Mutating an antibody Fv against a clostridial DUF2922 protein

The target is a DUF2922 domain-containing protein from Clostridium.

Target sequence: MANRLNMRFTTEEEGKYFSLSVDNVKEDANGQPSVTQEQVASLMDLIIAKKIFVTKNGALVGKKDAKVVTTESKEFEMK

Starting Fv, with each chain numbered sequentially: VH: EVQLVQSGAEVKKPGESLKISCKGSGYTDINYWIAWVRQMPGKGLEWMGMILPDFSITRYSPSFQGQVTISADKSITTAYLQWSSLKASDTAMYYCARVDDFEYFDHIYWGQGTLVTVSS VL: DIVMTQTPLSSPVTLGQPASISCRSSQSLKDSEGYDALSWLQQRPGQPPRLLIYKANERYSGVPDRFSGSGAGTDFTLKISRVEAEDVGVYYCMQALQAPFTFGGGTKVEIK

Modelled complex:
Amino acid sequence: MANRLNMRFTTEEEGKYFSLSVDNVKEDANGQPSVTQEQVASLMDLIIAKKIFVTKNGALVGKKDAKVVTTESKEFEMK
Amino acid sequence: EVQLVQSGAEVKKPGESLKISCKGSGYTDINYWIAWVRQMPGKGLEWMGMILPDFSITRYSPSFQGQVTISADKSITTAYLQWSSLKASDTAMYYCARVDDFEYFDHIYWGQGTLVTVSS
Amino acid sequence: DIVMTQTPLSSPVTLGQPASISCRSSQSLKDSEGYDALSWLQQRPGQPPRLLIYKANERYSGVPDRFSGSGAGTDFTLKISRVEAEDVGVYYCMQALQAPFTFGGGTKVEIK
Repeated sequence: MANRLNMRFTTEEEGKYFSLSVDNVKEDANGQPSVTQEQVASLMDLIIAKKIFVTKNGALVGKKDAKVVTTESKEFEMK
Repeated sequence: EVQLVQSGAEVKKPGESLKISCKGSGYTDINYWIAWVRQMPGKGLEWMGMILPDFSITRYSPSFQGQVTISADKSITTAYLQWSSLKASDTAMYYCARVDDFEYFDHIYWGQGTLVTVSS
Repeated sequence: DIVMTQTPLSSPVTLGQPASISCRSSQSLKDSEGYDALSWLQQRPGQPPRLLIYKANERYSGVPDRFSGSGAGTDFTLKISRVEAEDVGVYYCMQALQAPFTFGGGTKVEIK
């Protein structure tokens, strides 16, 4: 099972977003993502405030959304 | 107590690769950062870049972008600084620093430094 | 990038006398909450740097009260009220407002 954190930020250009994805999100003892909404919001606020990324659409100015996407794979045996 | 222990001093020749390490002790949080700082002989401090290990988010100083690779292994709380091909001008002391409150750097912990000497 | 300029480059001081170090930034270090994102570091000979002051005027835990920071915006000062032998070293200002984070060139304090 794979857990990915997807974050989107608003930029100085209206309607233009910056996306940041993080693989292998930390899991709790039950194999569920352990990251909280508060932790993600705080991380995104720091990224904005400290200008960690500069984009072709200007600076990041706000948080659009964030989600954890869990992916499961079923492998088919090929002989 | 937070401690950062860096790998030992290195003596290398130009063109060789090198990967130095910074191992932390204590619990990891998602909001701490590891920074790398260069100090050339007789010179001041230079921020090279940083990594948020839990997310593998890196930010390089423009002067060091493409010159080094910063990485981490969060399972062993270790950050790395790596060169693919060393130059004599890479001779310097390299410090790692952990920043727990990134907003104002009011909780910052320094490693002891790793001296890298690159000479023919 | 925010350029940090320190003066003087060297500050020889008689033991027990004050020292004053200036730091100027190329732009305001005031953040959206009204705080100045300016830190002062001390590097004693042969040692890694250590934090002295953050937010321009807040002493880090365990830092003696003879160290004080002042200033705002673009102009900052570190003062040592009575220099002791253990204060010999190089002092750096650093801006913590935004990446890439940058240091002043350093000021060497030494006993004359």

Every structure and every verdict on binding here is computed, not measured.

The first variant combines VH I30N with VL Q98E. In the starting design, which is the baseline, VH I30 touches target Q39 and VL Q98 lies against target K50 and K51. Predicted affinity is essentially unchanged. The glutamate forms a salt bridge with target K51, while the asparagine makes no lasting contact, so a gain and a loss may cancel. Neither mutation is kept.

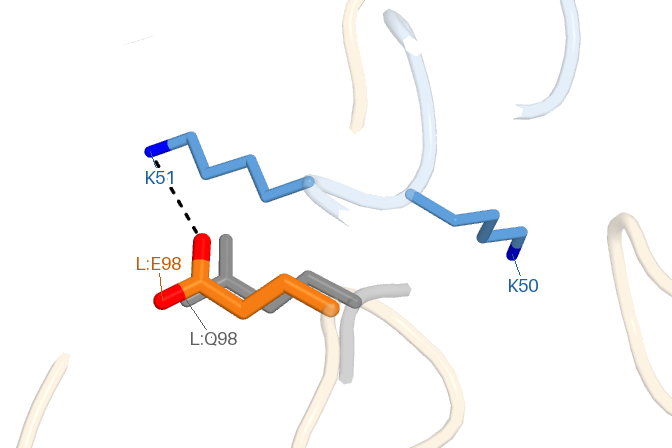
VL Q98E, with the old side chain in gray, the new one in orange and target K50 and K51 in blue. Each close-up shows one of several predicted models, with close polar atoms joined by dashes; some don't hold up in repeat predictions, and the text doesn't count them.

VH F102N and VL F101Y alter two aromatic rings, the first resting on target L46, K50 and I52, the second on target K50. This variant ranks worse. Its position on the target is too uncertain to read contacts from, but both replacements are more polar and may suit this largely nonpolar surface less well.

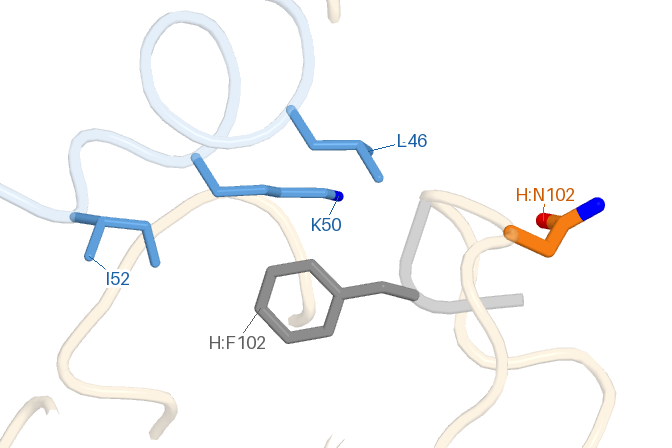
VH F102N laid onto the baseline pose, with target L46, K50 and I52.

VH I30M revisits the contact with target Q39, and VL L97S replaces a leucine that only grazes target A49 and K50. The ranking hardly moves. The methionine loses the Q39 contact and the serine stays peripheral, while VH W33 and M50 meet target I52. Neither original side chain appears essential, and the baseline stands.

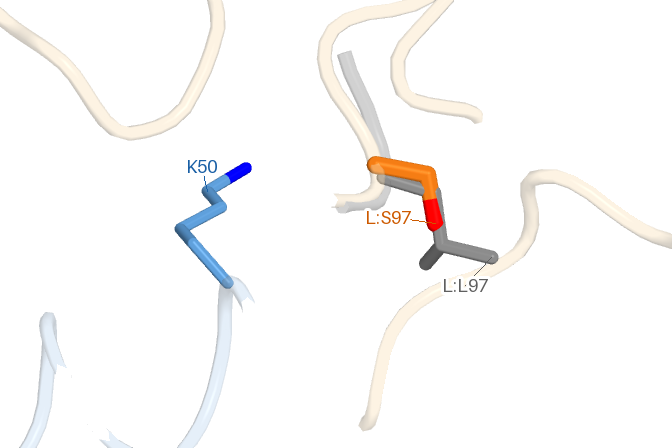
VL L97S beside target K50.

Next, VH L52I is paired with VL A37D. The leucine sits against target L43, and the alanine, in CDR-L1, has no steady partner. Predicted affinity increases, and both mutations enter the baseline. The isoleucine still meets target L43, and the aspartate forms a salt bridge with target K50 at the end of a helix. VH W33 gains target I52, although VH F102 and E103 lose some packing. The new charge pair is the likeliest cause, but the two mutations are not tested apart.

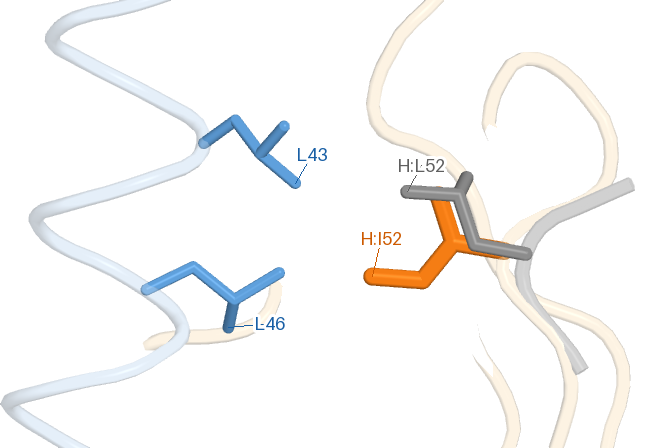
VH L52I with target L43 and L46.

VH N31V and VL L97Y change two rim residues: the asparagine skims target Q39, S42 and L43, and the leucine skims target A49 and K50. The variant ties with the baseline and is set aside. The valine settles against target Q39 and L43, the tyrosine remains marginal, and VH W33 loses target I52. Extra packing at this edge seems to add little.

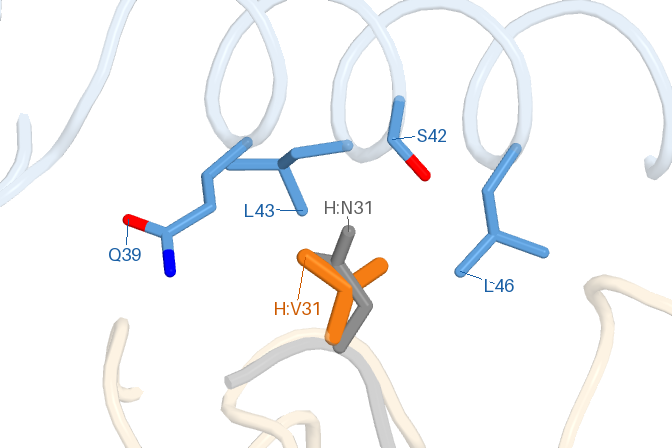
VH N31V with target Q39, S42, L43 and L46.

VL L97Y is then combined with VH Y104D. Both original residues brush target K50, and the leucine also brushes target A49. Predicted affinity falls. VL Y97 now leans on target K51, but the aspartate finds no partner, and the backbone of VH E103 loses its hydrogen bond to target K50. Since L97Y was tolerated in the preceding variant, Y104D is the likelier culprit, perhaps by unsettling CDR-H3. An acid placed near a lysine does not guarantee a salt bridge.

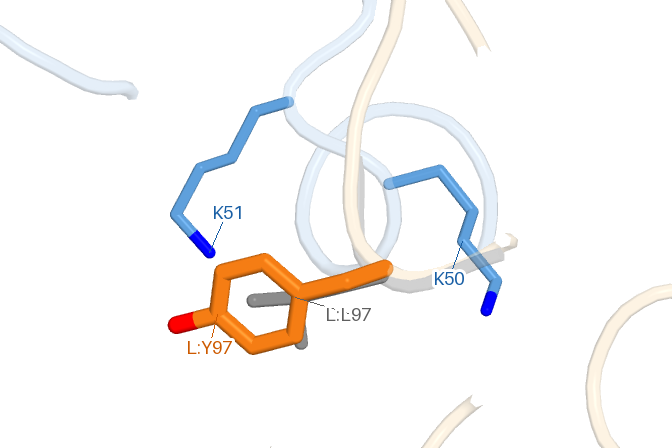
VL L97Y with target K50 and K51.

VH N31H/R59S replaces the asparagine at the edge of the target helix and an arginine that both touches target I52 and hydrogen-bonds to its backbone. Predicted affinity holds level, leaving the baseline as it is. The histidine contacts target Q39, and the serine preserves the hydrogen bond without the packing. That bond may matter more than the arginine's length or charge.

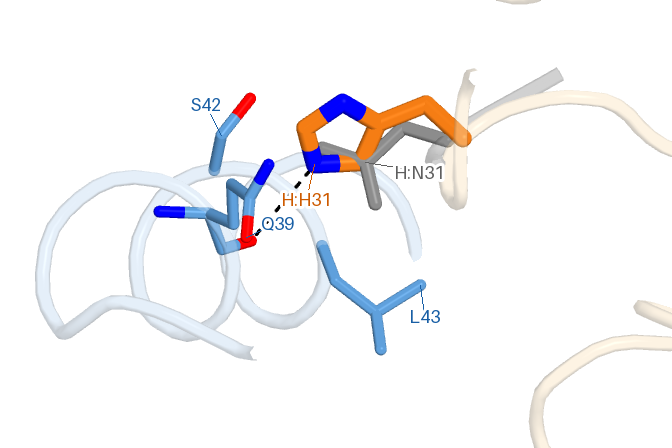
VH N31H with target Q39, S42 and L43.

In the next variant, VH D101H accompanies VL A96L. The aspartate, in CDR-H3, has no stable target contact, and the alanine hydrogen-bonds to target K50 through its backbone. The pair outperforms the baseline in silico and is carried forward. The histidine lies against target L46 and K50, the leucine keeps the backbone bond, and VH D106 gains a salt bridge to K50. These gains plausibly outweigh the lost backbone bonds from VH E103 and VL A99 to that lysine, and the approach of the like-charged VL K55. Neither mutation can be credited alone.

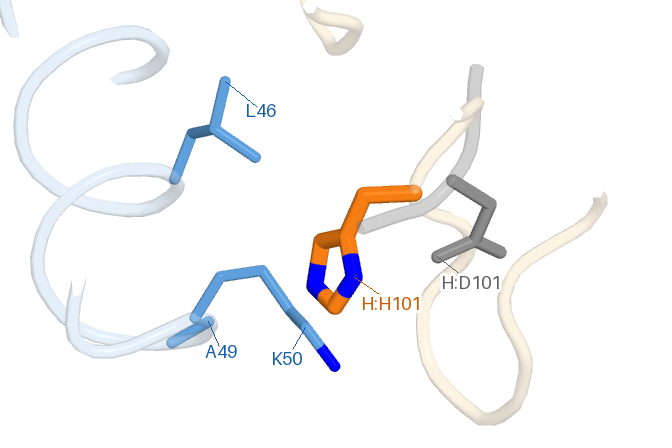
VH D101H with target L46, A49 and K50, the old binder laid onto the new pose.

VH F55M and VL F101W follow. VH F55, in CDR-H2, nestles among target L5, V22, V35 and L43, while VL F101 now touches target I52. Predicted affinity decreases sharply. The methionine reaches the same residues, and the tryptophan only brushes target K50 and I52. The contacts do not explain so large a loss, though a flexible chain may fill the hydrophobic patch less well than a ring, and tryptophan may be too bulky.

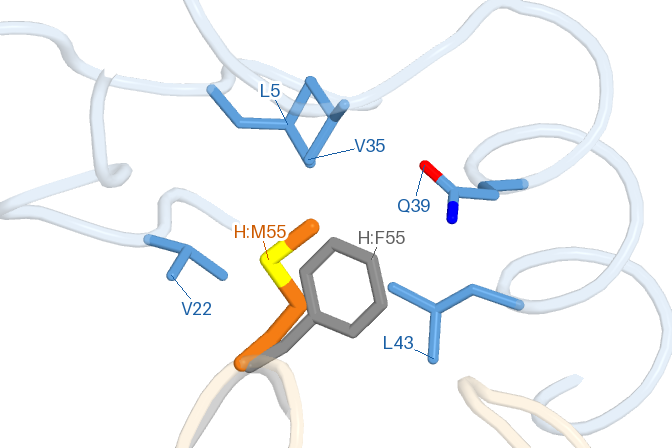
VH F55M with target L5, V22, V35, Q39 and L43.

VH D54N/R59Q changes an aspartate with no steady contact and the arginine that bonds to the target I52 backbone and now also touches target F53. The result ranks far worse. The asparagine remains unengaged, and the glutamine touches target I52 without the hydrogen bond. The backbone bond of VL A99 also shifts from target K51 to K50. Losing the arginine's hold on the target loop is a plausible cause, although an indirect role for VH D54 is possible.

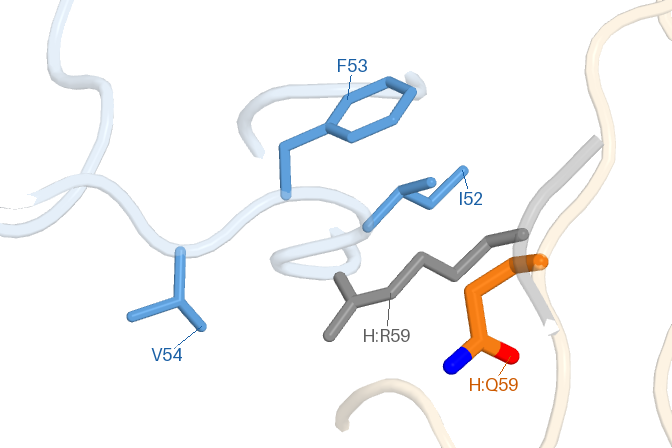
VH R59Q with target I52, F53 and V54.

VL L97Y/A99V places both mutations in CDR-L3. The leucine lightly touches target K50 and K51, and the alanine contacts target I52 while sharing a backbone hydrogen bond with target K51. Predicted affinity rises, making this the baseline. The tyrosine lies against target K51, and the valine keeps both of the alanine's interactions. Earlier variants with L97Y showed no gain, so the benefit may depend on a snugger fit from valine or on the changed surroundings.

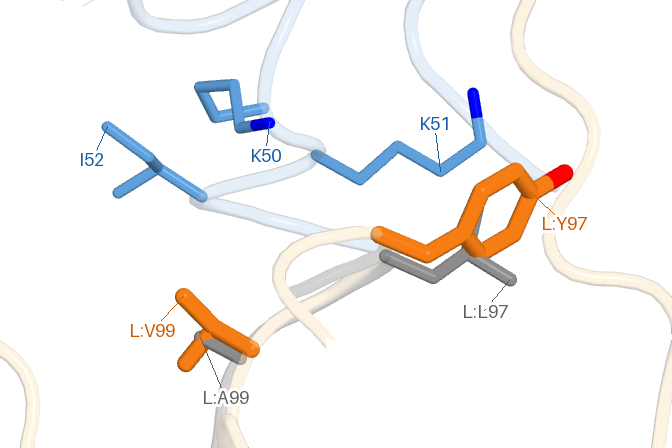
VL L97Y/A99V with target K50, K51 and I52.

VH Y32F/E103P replaces a tyrosine in glancing contact with target L46 and a glutamate that no longer has a steady partner. The variant ranks about level and is not adopted. The phenylalanine is just as peripheral and the proline makes no lasting contact, which probably explains the tolerance.

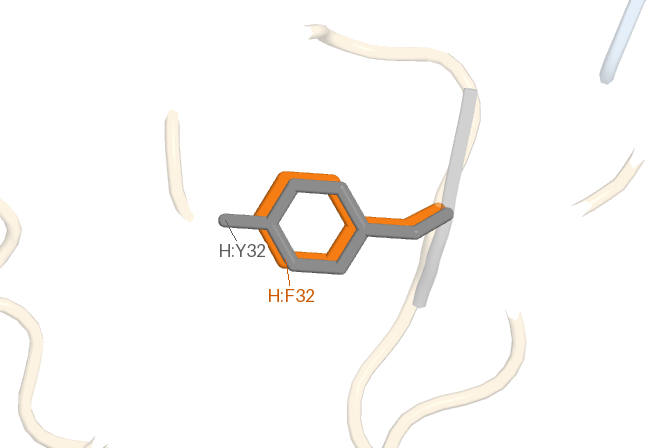
VH Y32F, with no target residue near enough to be drawn.

VH F55M/R59A alters both the ring among target L5, V22, V35 and L43 and the arginine that holds target I52 and F53. This combination underperforms in silico by a wide margin. The methionine misses target V35, and the alanine side chain cannot hydrogen-bond to the target backbone. The salt bridge from VH D106 to target K50 also disappears, as does the contact of VL Y97 with target K51, suggesting that changes in CDR-H2 spread across the interface.

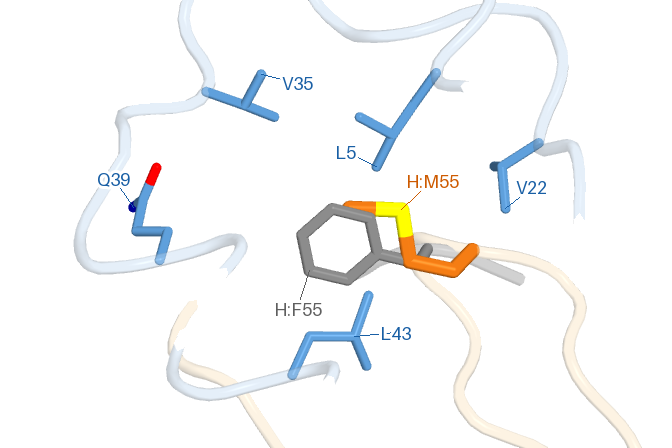
VH F55M beside target L5, V22, V35, Q39 and L43.

VH F55R is tried with VL F101S. The first phenylalanine occupies the hydrophobic patch around target V22 and L43, and the second now only grazes target K50. Predicted affinity falls steeply, and no reliable arrangement of the complex emerges. Placing a charge among leucines and valines is probably costly, and the serine may remove support from CDR-L3.

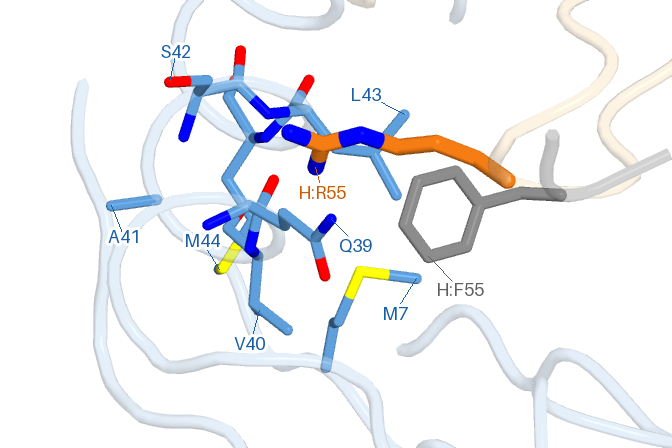
VH F55R laid onto the baseline pose, with target M7 and Q39 through M44.

VL V99T/F101M changes the valine that touches target I52 and bonds to the target K51 backbone, along with the phenylalanine at the fringe of target K50. Predicted affinity decreases. The threonine hydrogen-bonds to the backbone of target K50 and K51 but gives up I52, the methionine has no steady contact, and VL Y97 leaves target K51. The new polar bonds apparently fail to repay the lost packing.

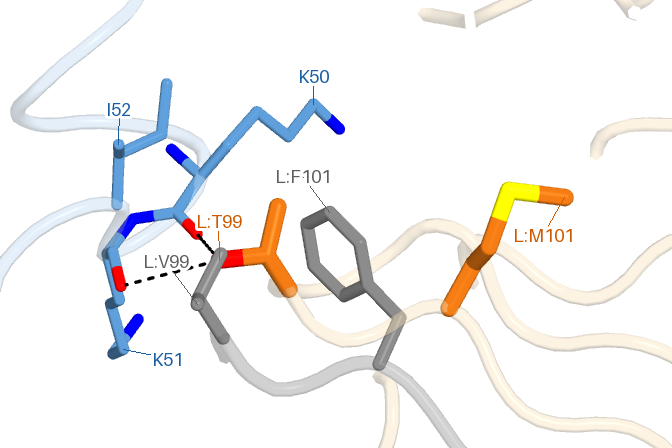
VL V99T/F101M with target K50, K51 and I52.

VH R59M/D106Y replaces two charged residues: the arginine engaging target I52 and F53, and the aspartate paired with target K50. It ranks much worse than the baseline. The methionine touches target I52 without bonding to its backbone, and the tyrosine offers target K50 a hydrogen bond in place of a salt bridge. VH W33 and H101 also lose that lysine. Either mutation, or both, could account for the drop.

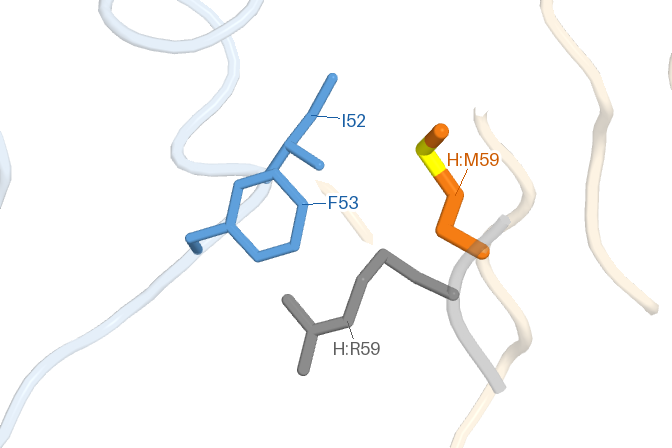
VH R59M with target I52 and F53.

VH F55H and VL D37E change the ring in the target's hydrophobic patch and the other aspartate paired with target K50. A large fall in predicted affinity follows, and the complex cannot be modelled with confidence. Although the mutations preserve a ring and a charge, histidine may be too polar for the patch, and glutamate may be too long for the salt bridge.

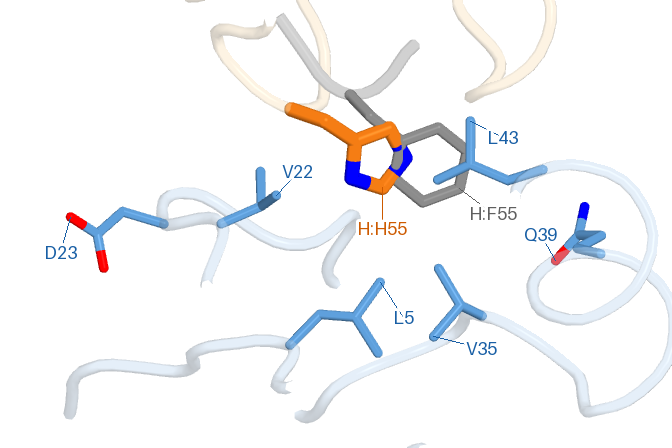
VH F55H with target L5, V22, D23, V35, Q39 and L43.

The best design overall carries VH L52I/D101H and VL A37D/A96L/L97Y/A99V. It ranks far better than the starting Fv, and its interface is predicted with confidence.

Final sequence: VH: EVQLVQSGAEVKKPGESLKISCKGSGYTDINYWIAWVRQMPGKGLEWMGMIIPDFSITRYSPSFQGQVTISADKSITTAYLQWSSLKASDTAMYYCARVDHFEYFDHIYWGQGTLVTVSS VL: DIVMTQTPLSSPVTLGQPASISCRSSQSLKDSEGYDDLSWLQQRPGQPPRLLIYKANERYSGVPDRFSGSGAGTDFTLKISRVEAEDVGVYYCMQLYQVPFTFGGGTKVEIK

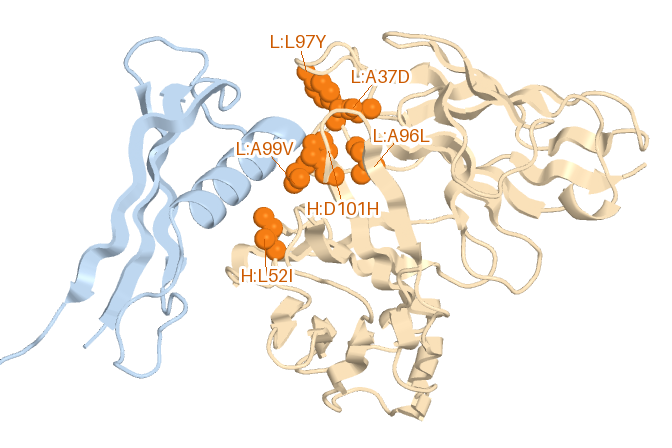
The whole final complex, with the target in pale blue, the binder in pale orange and the side chains that differ from the start as orange spheres.

The predictions favor a binder that engages three parts of this target, though every lesson comes from paired mutations. The hydrophobic patch of target L5, V22, V35 and L43 is best served by phenylalanine at VH 55, flanked by VH I52 and I57. Target K50 favors aspartates at VL 37 and VH 106 and a backbone bond from VL 96, with the rings of VH W33 and H101 against both the lysine and target L46. The target loop from K51 to V54 favors a side chain at VH 59 that hydrogen-bonds to the target I52 backbone, as arginine does and serine did in an earlier setting. It also favors packing from VL Y97, Q98 and V99, with the valine's backbone bonded to target K51.

The predictions argue against methionine, arginine or histidine at VH 55, against losing the hydrogen bond at VH 59, and against disturbing either aspartate at target K50. They also favor keeping VL F101, since every variant that replaces it ranks worse despite its slight contact in the final design. The mutations tried at VH 30, 31, 32 and 103 appear tolerated but bring no predicted gain.